# Editing a nanobody against a bacterial FeoA domain protein

Target, a bacterial FeoA domain protein: MPLTFAATGEVNTIKAVRGRNETVRFLESMGFVEGAAITVVSKLAGNLIVNVKDARVALNKDLASKIMI

Starting nanobody, numbered sequentially along the chain: QVQLQESGGGLVQAGGSLRLSCAASEHTYGIFQMGWFRQAPGKEREFVAAITLYDGDTYYADSVKGRFTISRDNAKRTQYLQMSSLKPEDTAVYYCAALYWDSSREYAGSRVYWGQGTQVTVSS

Folding the sequences together gives this model.
Amino acid sequence: MPLTFAATGEVNTIKAVRGRNETVRFLESMGFVEGAAITVVSKLAGNLIVNVKDARVALNKDLASKIMI
Amino acid sequence: QVQLQESGGGLVQAGGSLRLSCAASEHTYGIFQMGWFRQAPGKEREFVAAITLYDGDTYYADSVKGRFTISRDNAKRTQYLQMSSLKPEDTAVYYCAALYWDSSREYAGSRVYWGQGTQVTVSS
């Protein structure tokens, strides 16, 4: 499912990253890769704060939609 | 509050087709995505498909890719799930979901609204 539907606090595993090549490369460079564990910390004002590899990353909801879990 | 009404469930033979509908009772301002989930007896609710309202981009579970199509009629505030090549494994209660997320308000959180569910039964 898209990351945007994930419940806060639940650990999920990334299945795929979708989008244009530049978007995919950007997200992968930030650690969003197939098999990585990801947790949504908060969802506010159209942004997700996520934990990936012990790093906190802010994603807008459009980018978060490209991350399949 | 957004209320969701599902319809179109029923009994169908394997290999058959069925179209589910989900209508929103109110205006859809603030809804970012619409989706379908399903739950079979003794299993957790699982994702089926989603559509992003502003651009129409679609997302599918691997188990339904190529067989199911999500679409939306914005004028009717209705989304559809066209199901084809149905298998007994598709037997479940299907739930419509609306992801409400108004990014125009500084402290607005997100919320998922659920329909009551519609039964789909695929016989062999």

All structures here were modeled, and every effect on binding is a prediction drawn from them rather than a measurement.

Round 1. A50L+T58D, in CDR2 of the nanobody, sharply decreased predicted affinity. A50 had sat at the edge of target P2 and F5, and the backbone of T58 had hydrogen-bonded to target R18. The variant could not be placed reliably on the target. Leucine may have crowded a space suited to alanine, but the two edits could not be judged separately. The starting design remained the parent sequence.

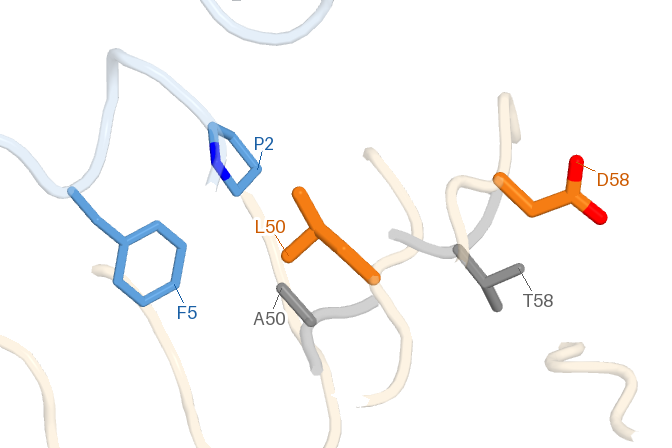
A50L+T58D is shown near target P2 and F5, with old side chains in gray, new ones in orange and target residues in blue. Here and below, any dashes link polar atoms that lie close in one sampled model; some don't hold up in repeat predictions, and the text doesn't count them.

Round 2. T58I+S110E was inferior by the computed score and was dropped. I58 kept the backbone hydrogen bond to target R18. In CDR3, S110 had only brushed target K43, whereas E110 lay against it and formed a salt bridge. Elsewhere, hydrogen bonds from binder Q33 to target S65 and from binder S103 to target K61 disappeared. A new charge pair was not enough to improve this combination.

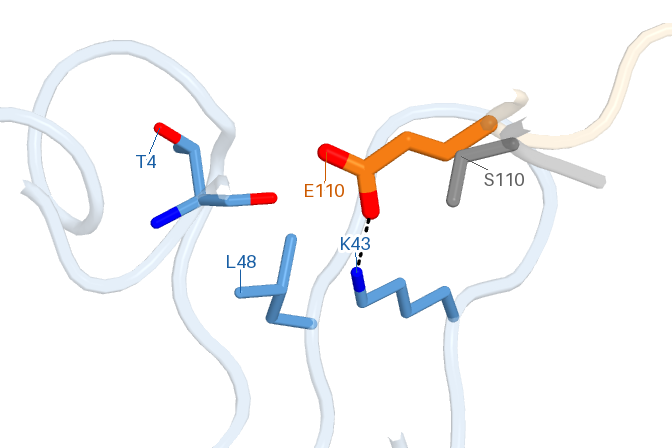
S110E is shown with target T4, K43 and L48.

Round 3. Y54N, in CDR2, left predicted affinity essentially unchanged. The tyrosine had both rested against target D62 and hydrogen-bonded to it, and asparagine kept only the bond. Binder D55 gained a salt bridge to target K66, while binder Q33 lost its bond to target S65. The ring seemed dispensable, but removing it brought no advantage, and the parent sequence stayed.

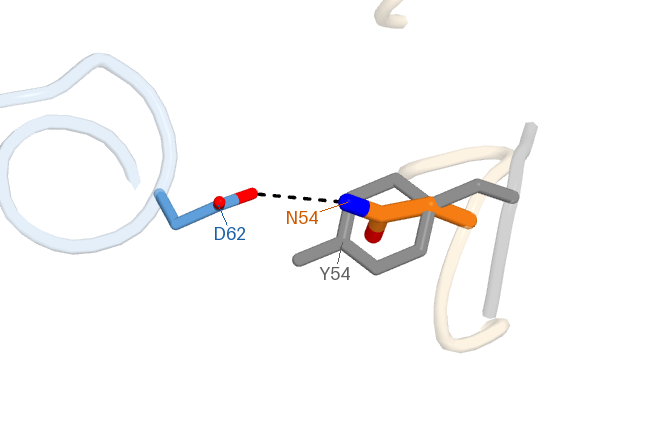
Y54N is shown beside target D62.

Round 4. With F32K+Q33F+Y54N, predicted affinity fell steeply, and no dependable complex emerged. In CDR1, F32 had leaned on target K61, while Q33 had hydrogen-bonded to target T4 and S65 and touched F5. Since Y54N alone had been neutral, the CDR1 edits were the likelier cause. Lysine would bring a positive charge toward the target's K61, and phenylalanine could not make glutamine's side-chain hydrogen bonds.

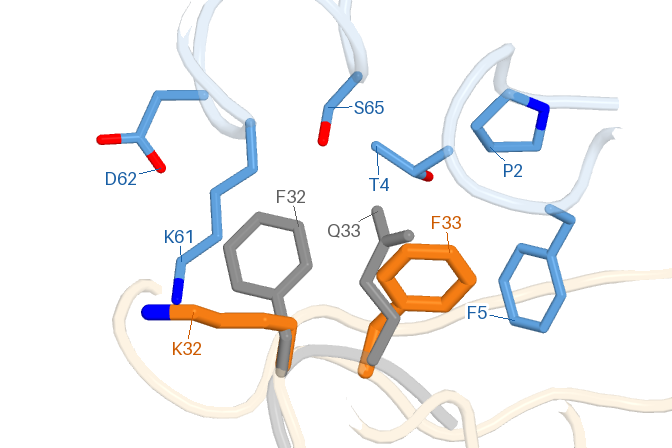
Q33F and F32K are shown with the variant laid onto the earlier design's pose, near target T4, F5, K61 and S65.

Round 5. Y54L scored about level with the parent sequence in the prediction and was not adopted. Leucine gave up both the hydrogen bond and the packing with target D62 and found no lasting partner. Together with Y54N, this suggested that position 54 contributed little, even though the tyrosine appeared well engaged.

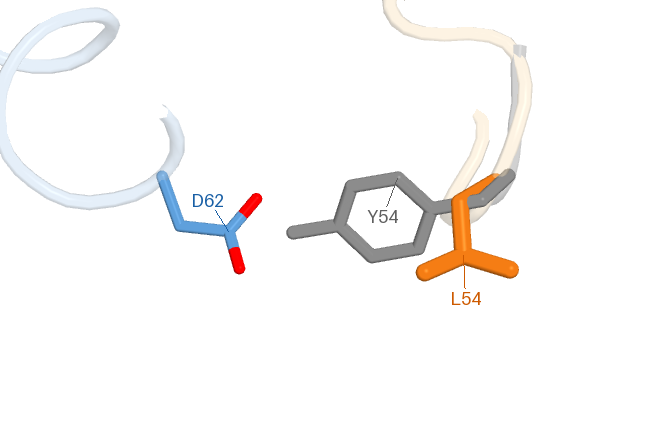
Y54L is shown beside target D62.

Round 6. A108S, in CDR3, made no appreciable difference to predicted affinity. A108 had formed a hydrogen bond with target A45, backbone to backbone, while serine only skimmed target L44 and A45. The bond between binder S103 and target K61 also went. Neither bond appeared essential in this setting, and the parent sequence kept its alanine.

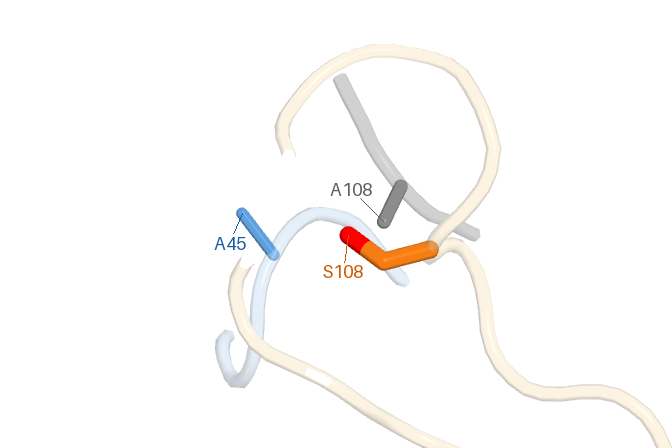
A108S is shown next to target A45.

Round 7. Predicted affinity decreased with L99A+S103P, both in CDR3. L99 had covered target T4 and F5, but the shorter alanine reached only F5. Proline could not replace the hydrogen bond from S103 to target K61, and binder D57 lost its salt bridge to target K66. Because the S103 bond had vanished harmlessly in round 6, reduced nonpolar coverage at 99 was a plausible cause, although proline may also have distorted the loop.

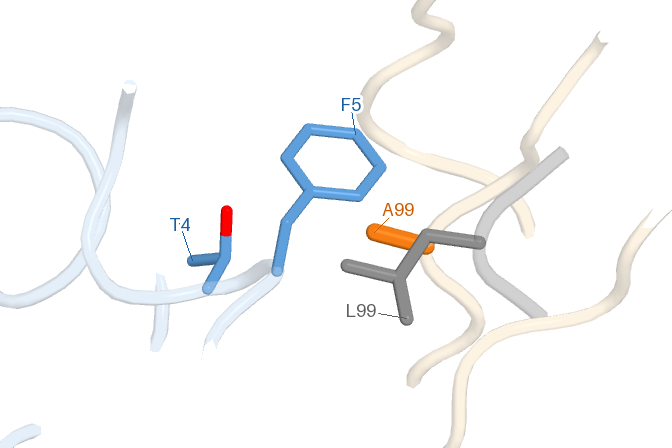
L99A is shown with target T4 and F5.

Round 8. W101Q, in CDR3, was inferior to the parent sequence by the computed score. The tryptophan had spread across target T4, K43, G46, N47, L48 and K61, with a backbone hydrogen bond to K61. Glutamine made only glancing contact with target A45, G46 and K61. This stretch of the target appeared to need a broad, flat side chain that a slender polar one could not imitate.

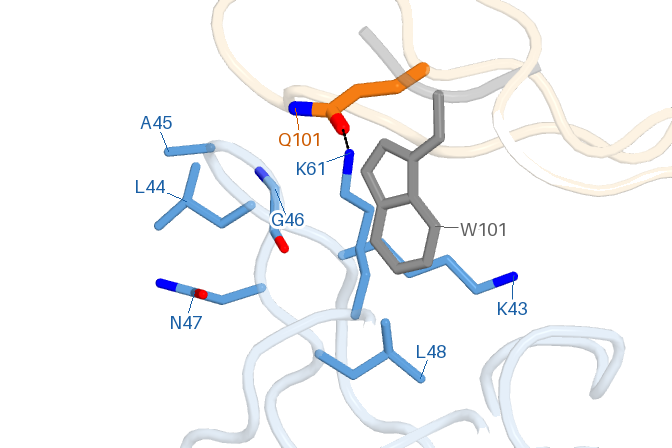
W101Q is shown against target K43 through L48 and K61.

Round 9. E106P+Y107N+G109P increased predicted affinity and gave a new parent sequence. These CDR3 positions lay at the fringe of target K43, L44 and A45 both before and after, and the bond from binder S103 to target K61 was lost, so the contacts did not explain the gain. Proline restricts backbone motion and might have held the loop in a useful shape, but no edit was tested alone.

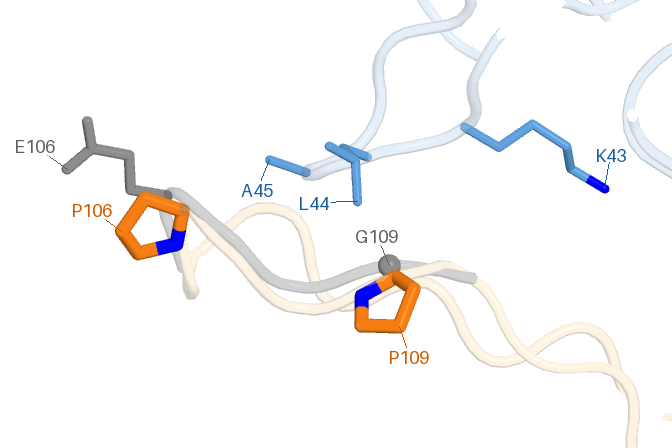
E106P and G109P are shown near target K43, L44 and A45.

Round 10. F32E+M34E+P109V caused a large decrease in predicted affinity, leaving no trustworthy binding geometry. F32 had rested on target K61, M34 had been marginally near target F5, and P109 had skirted target K43 and L44. Glutamate might seem a natural partner for K61, but acidic D62 is next to it on the target. Position 34 also usually points into a nanobody's core, where a charge is costly. Either effect, or the lost proline, could have contributed.

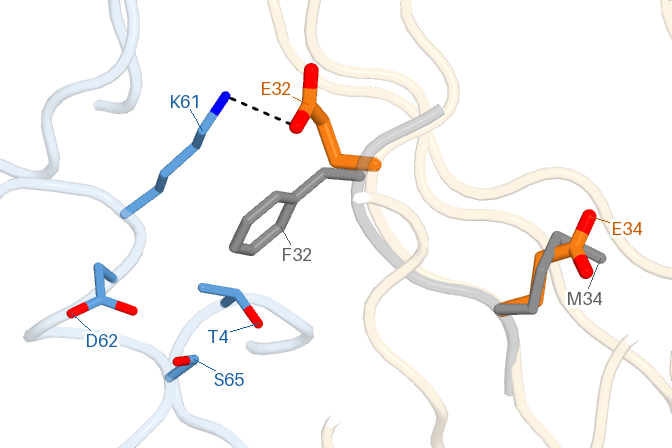
F32E and M34E are shown with target T4, K61, D62 and S65.

Round 11. Y59W, in CDR2, lowered predicted affinity and was set aside. Y59 had nestled among target P2, R18, S65 and M68 and hydrogen-bonded to target K66. Tryptophan touched all of these but lacked the hydrogen bond, and binder Q33 lost its bond to target S65. The site seemed to prefer tyrosine's size and hydroxyl to a larger ring.

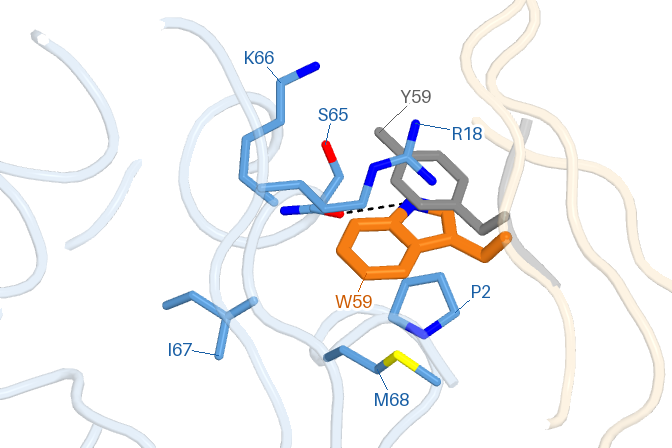
Y59W is shown among target P2, R18, S65, K66 and M68.

Round 12. By the computed score, F32L was inferior. Leucine retained the contact with target K61 and added target T4, but the surrounding interface suffered. Binder W101 left target T4, binder Y59 lost its bond to target K66, and binder D55 came close to the similarly charged target D62. The phenyl ring may have helped position neighboring loops in a way that a branched side chain could not.

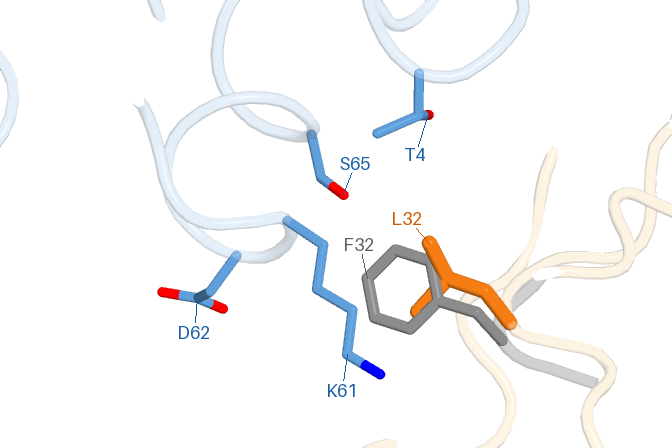
F32L is shown with target T4, K61, D62 and S65.

Round 13. A97L+L99F+R105Y, all in CDR3, greatly decreased predicted affinity. L97 pressed against target F5, which alanine had hardly reached, and F99 added target K43 and L48 to leucine's contacts with T4 and F5. Y105 lost arginine's faint contact with target A45. Meanwhile, binder framework residue F37 lost its hold on target F5. The extra bulk may have overfilled the space around F5, so that new contacts came at the expense of the overall fit.

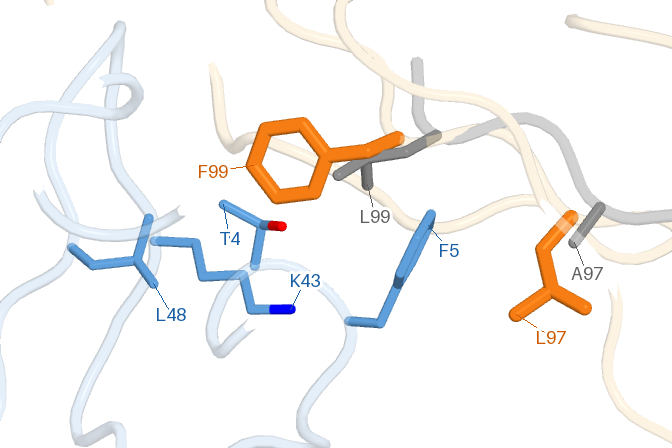
L99F and A97L are shown with target T4, F5, K43 and L48.

Round 14. Q33E reduced predicted affinity despite preserving the side chain's shape. Glutamate still hydrogen-bonded to target T4 and touched F5, but no longer bonded to S65. Hydrogen bonds from binder Y54 to target D62 and from the binder's T58 backbone to target R18 also disappeared. As the S65 bond had been lost without penalty in round 3, the likelier problem was a negative charge beside nonpolar F5.

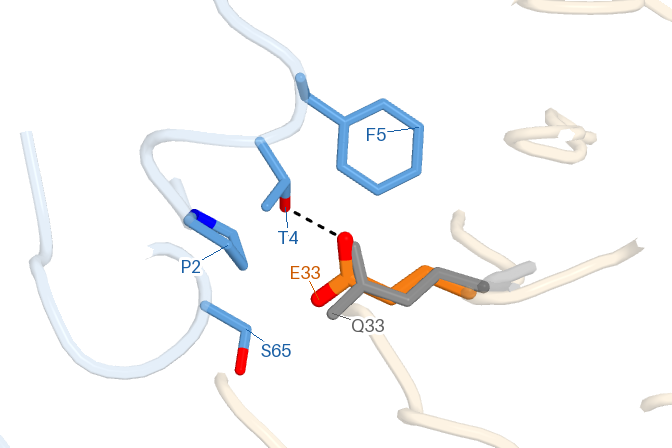
Q33E is shown with target P2, T4, F5 and S65.

Round 15. S110I was superior by the computed score and entered the parent sequence. In the design from round 9, S110 had already lain against target K43 and shared a backbone hydrogen bond with it. Isoleucine kept both and extended to target L44, A45 and L48, while binder W101 gained target N60 and A64. A branched hydrocarbon probably suited this largely nonpolar patch, enough to outweigh a few contacts lost in CDR1 and CDR2.

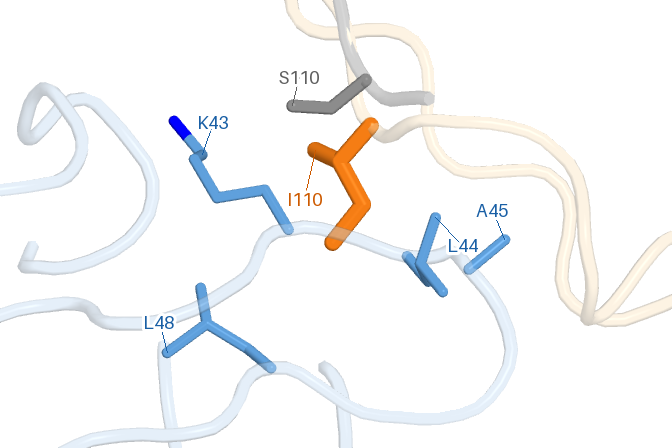
S110I is shown against target K43, L44, A45 and L48.

Round 16. W101Q, now made alongside I110, decreased predicted affinity. The tryptophan had spanned target T4, A45, L48, N60, K61 and A64, with hydrogen bonds to A45 and K61. Glutamine bonded to target K61 and the backbone of G46 but gave up the broad packing, and binder I110 lost touch with target L48. As in round 8, the large ring appeared to matter, and hydrogen bonds did not substitute for it.

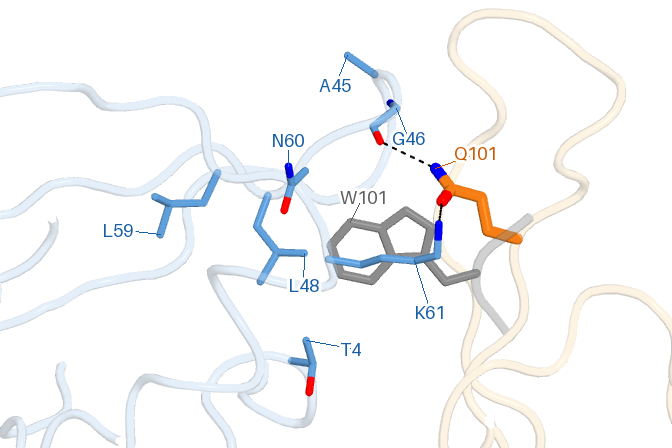
W101Q is shown with target T4, A45, G46, L48, N60 and K61.

Round 17. Predicted affinity dropped sharply with F32R. Phenylalanine had lain against target K61 and S65. Arginine still touched K61 but set a positive charge close to it, and binder W101 lost target T4, L48 and N60. Repulsion probably compounded the loss of the ring, which would fit the milder penalty for uncharged leucine in round 12.

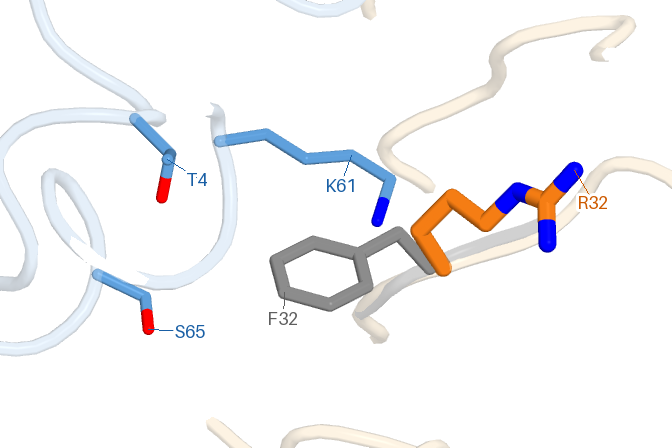
F32R is shown near target T4, K61 and S65.

Round 18. T52D+V112T raised predicted affinity and was carried forward. In CDR2, T52 had made no persistent contact, whereas aspartate hydrogen-bonded to target S65 and formed a salt bridge with target K66. In CDR3, T112 gave up valine's contact with target F5, while binder A97 gained one. Binder Y59 also bonded to target K66. The new charge pairing was the most evident explanation, though the edits were not separated.

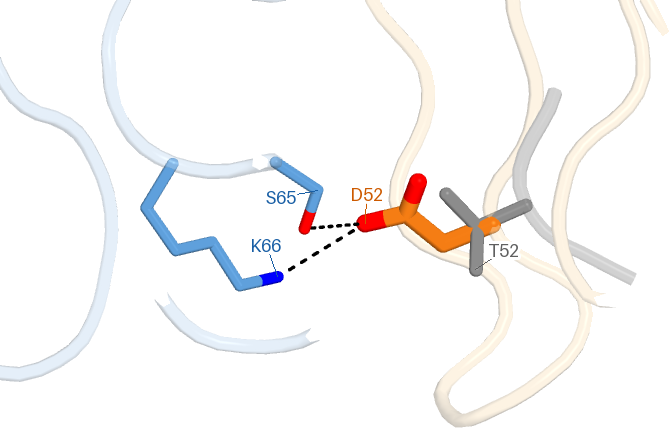
T52D is shown with target S65 and K66.

Round 19. F32Y+M34F+D52T was inferior by the computed score, so the parent sequence stood. Y32 rested on target K61 as phenylalanine had, and position 34 remained at the margin of target F5. Restoring threonine at 52 removed the hydrogen bond to target S65 and the salt bridge to K66, and binder A97 lost target F5. This was consistent with a useful role for D52, but the CDR1 edits could have shared the blame.

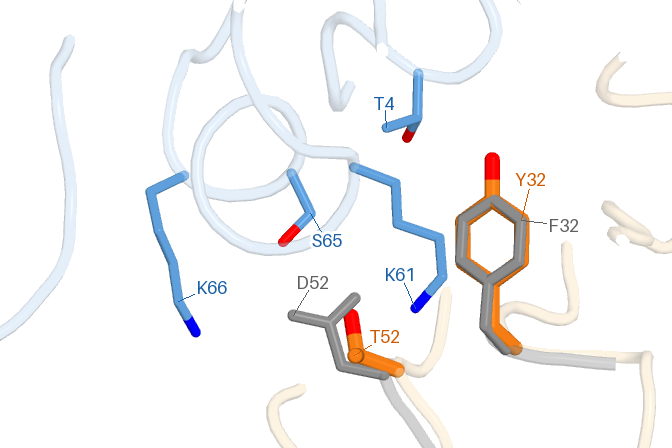
F32Y and D52T are shown with target T4, K61, S65 and K66.

The best design came from round 18 and carried T52D+E106P+Y107N+G109P+S110I+V112T. Its interface was modeled with confidence, and its predicted affinity was far above that of the starting nanobody.

Final sequence: QVQLQESGGGLVQAGGSLRLSCAASEHTYGIFQMGWFRQAPGKEREFVAAIDLYDGDTYYADSVKGRFTISRDNAKRTQYLQMSSLKPEDTAVYYCAALYWDSSRPNAPIRTYWGQGTQVTVSS

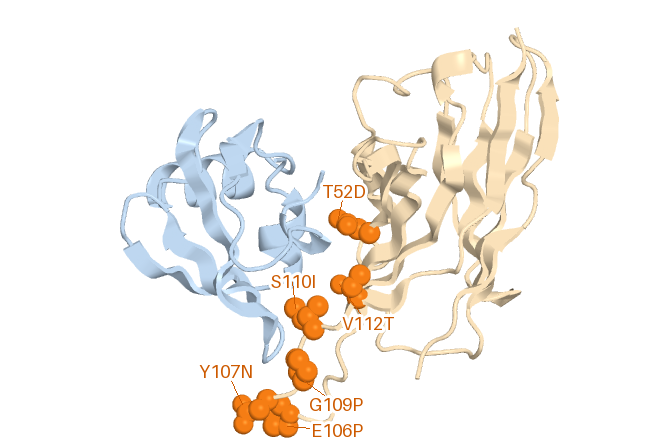
The whole final complex is shown with the target in pale blue, the binder in pale orange and the side chains that differ from the start as orange spheres.

For this target, the predictions favored a close but uncrowded nonpolar fit around its N-terminal M1, P2, T4 and F5. Binder F37, F47, A50, A97 and L99 supplied that fit, with neutral Q33 hydrogen-bonding to target T4. Combinations that enlarged binder positions 50, 97 or 99, or shortened 99, all fared worse, as did an acid at 33.

Around target K61 and the K43 to L48 segment, the predictions favored phenylalanine at binder position 32, tryptophan at 101 and the branched, nonpolar isoleucine at 110, each supported by single edits. Prolines at 106 and 109 with asparagine at 107 helped as a group, possibly by shaping CDR3. Target K66 was best met by acidic and hydrogen-bonding partners, namely binder D52, D55, D57 and Y59. Binder position 54 tolerated both asparagine and leucine, and 108 tolerated serine.

The changes to avoid, on these predictions, were a positive charge facing target K61, the replacement of binder F32, Y59 or W101, and extra bulk around target F5.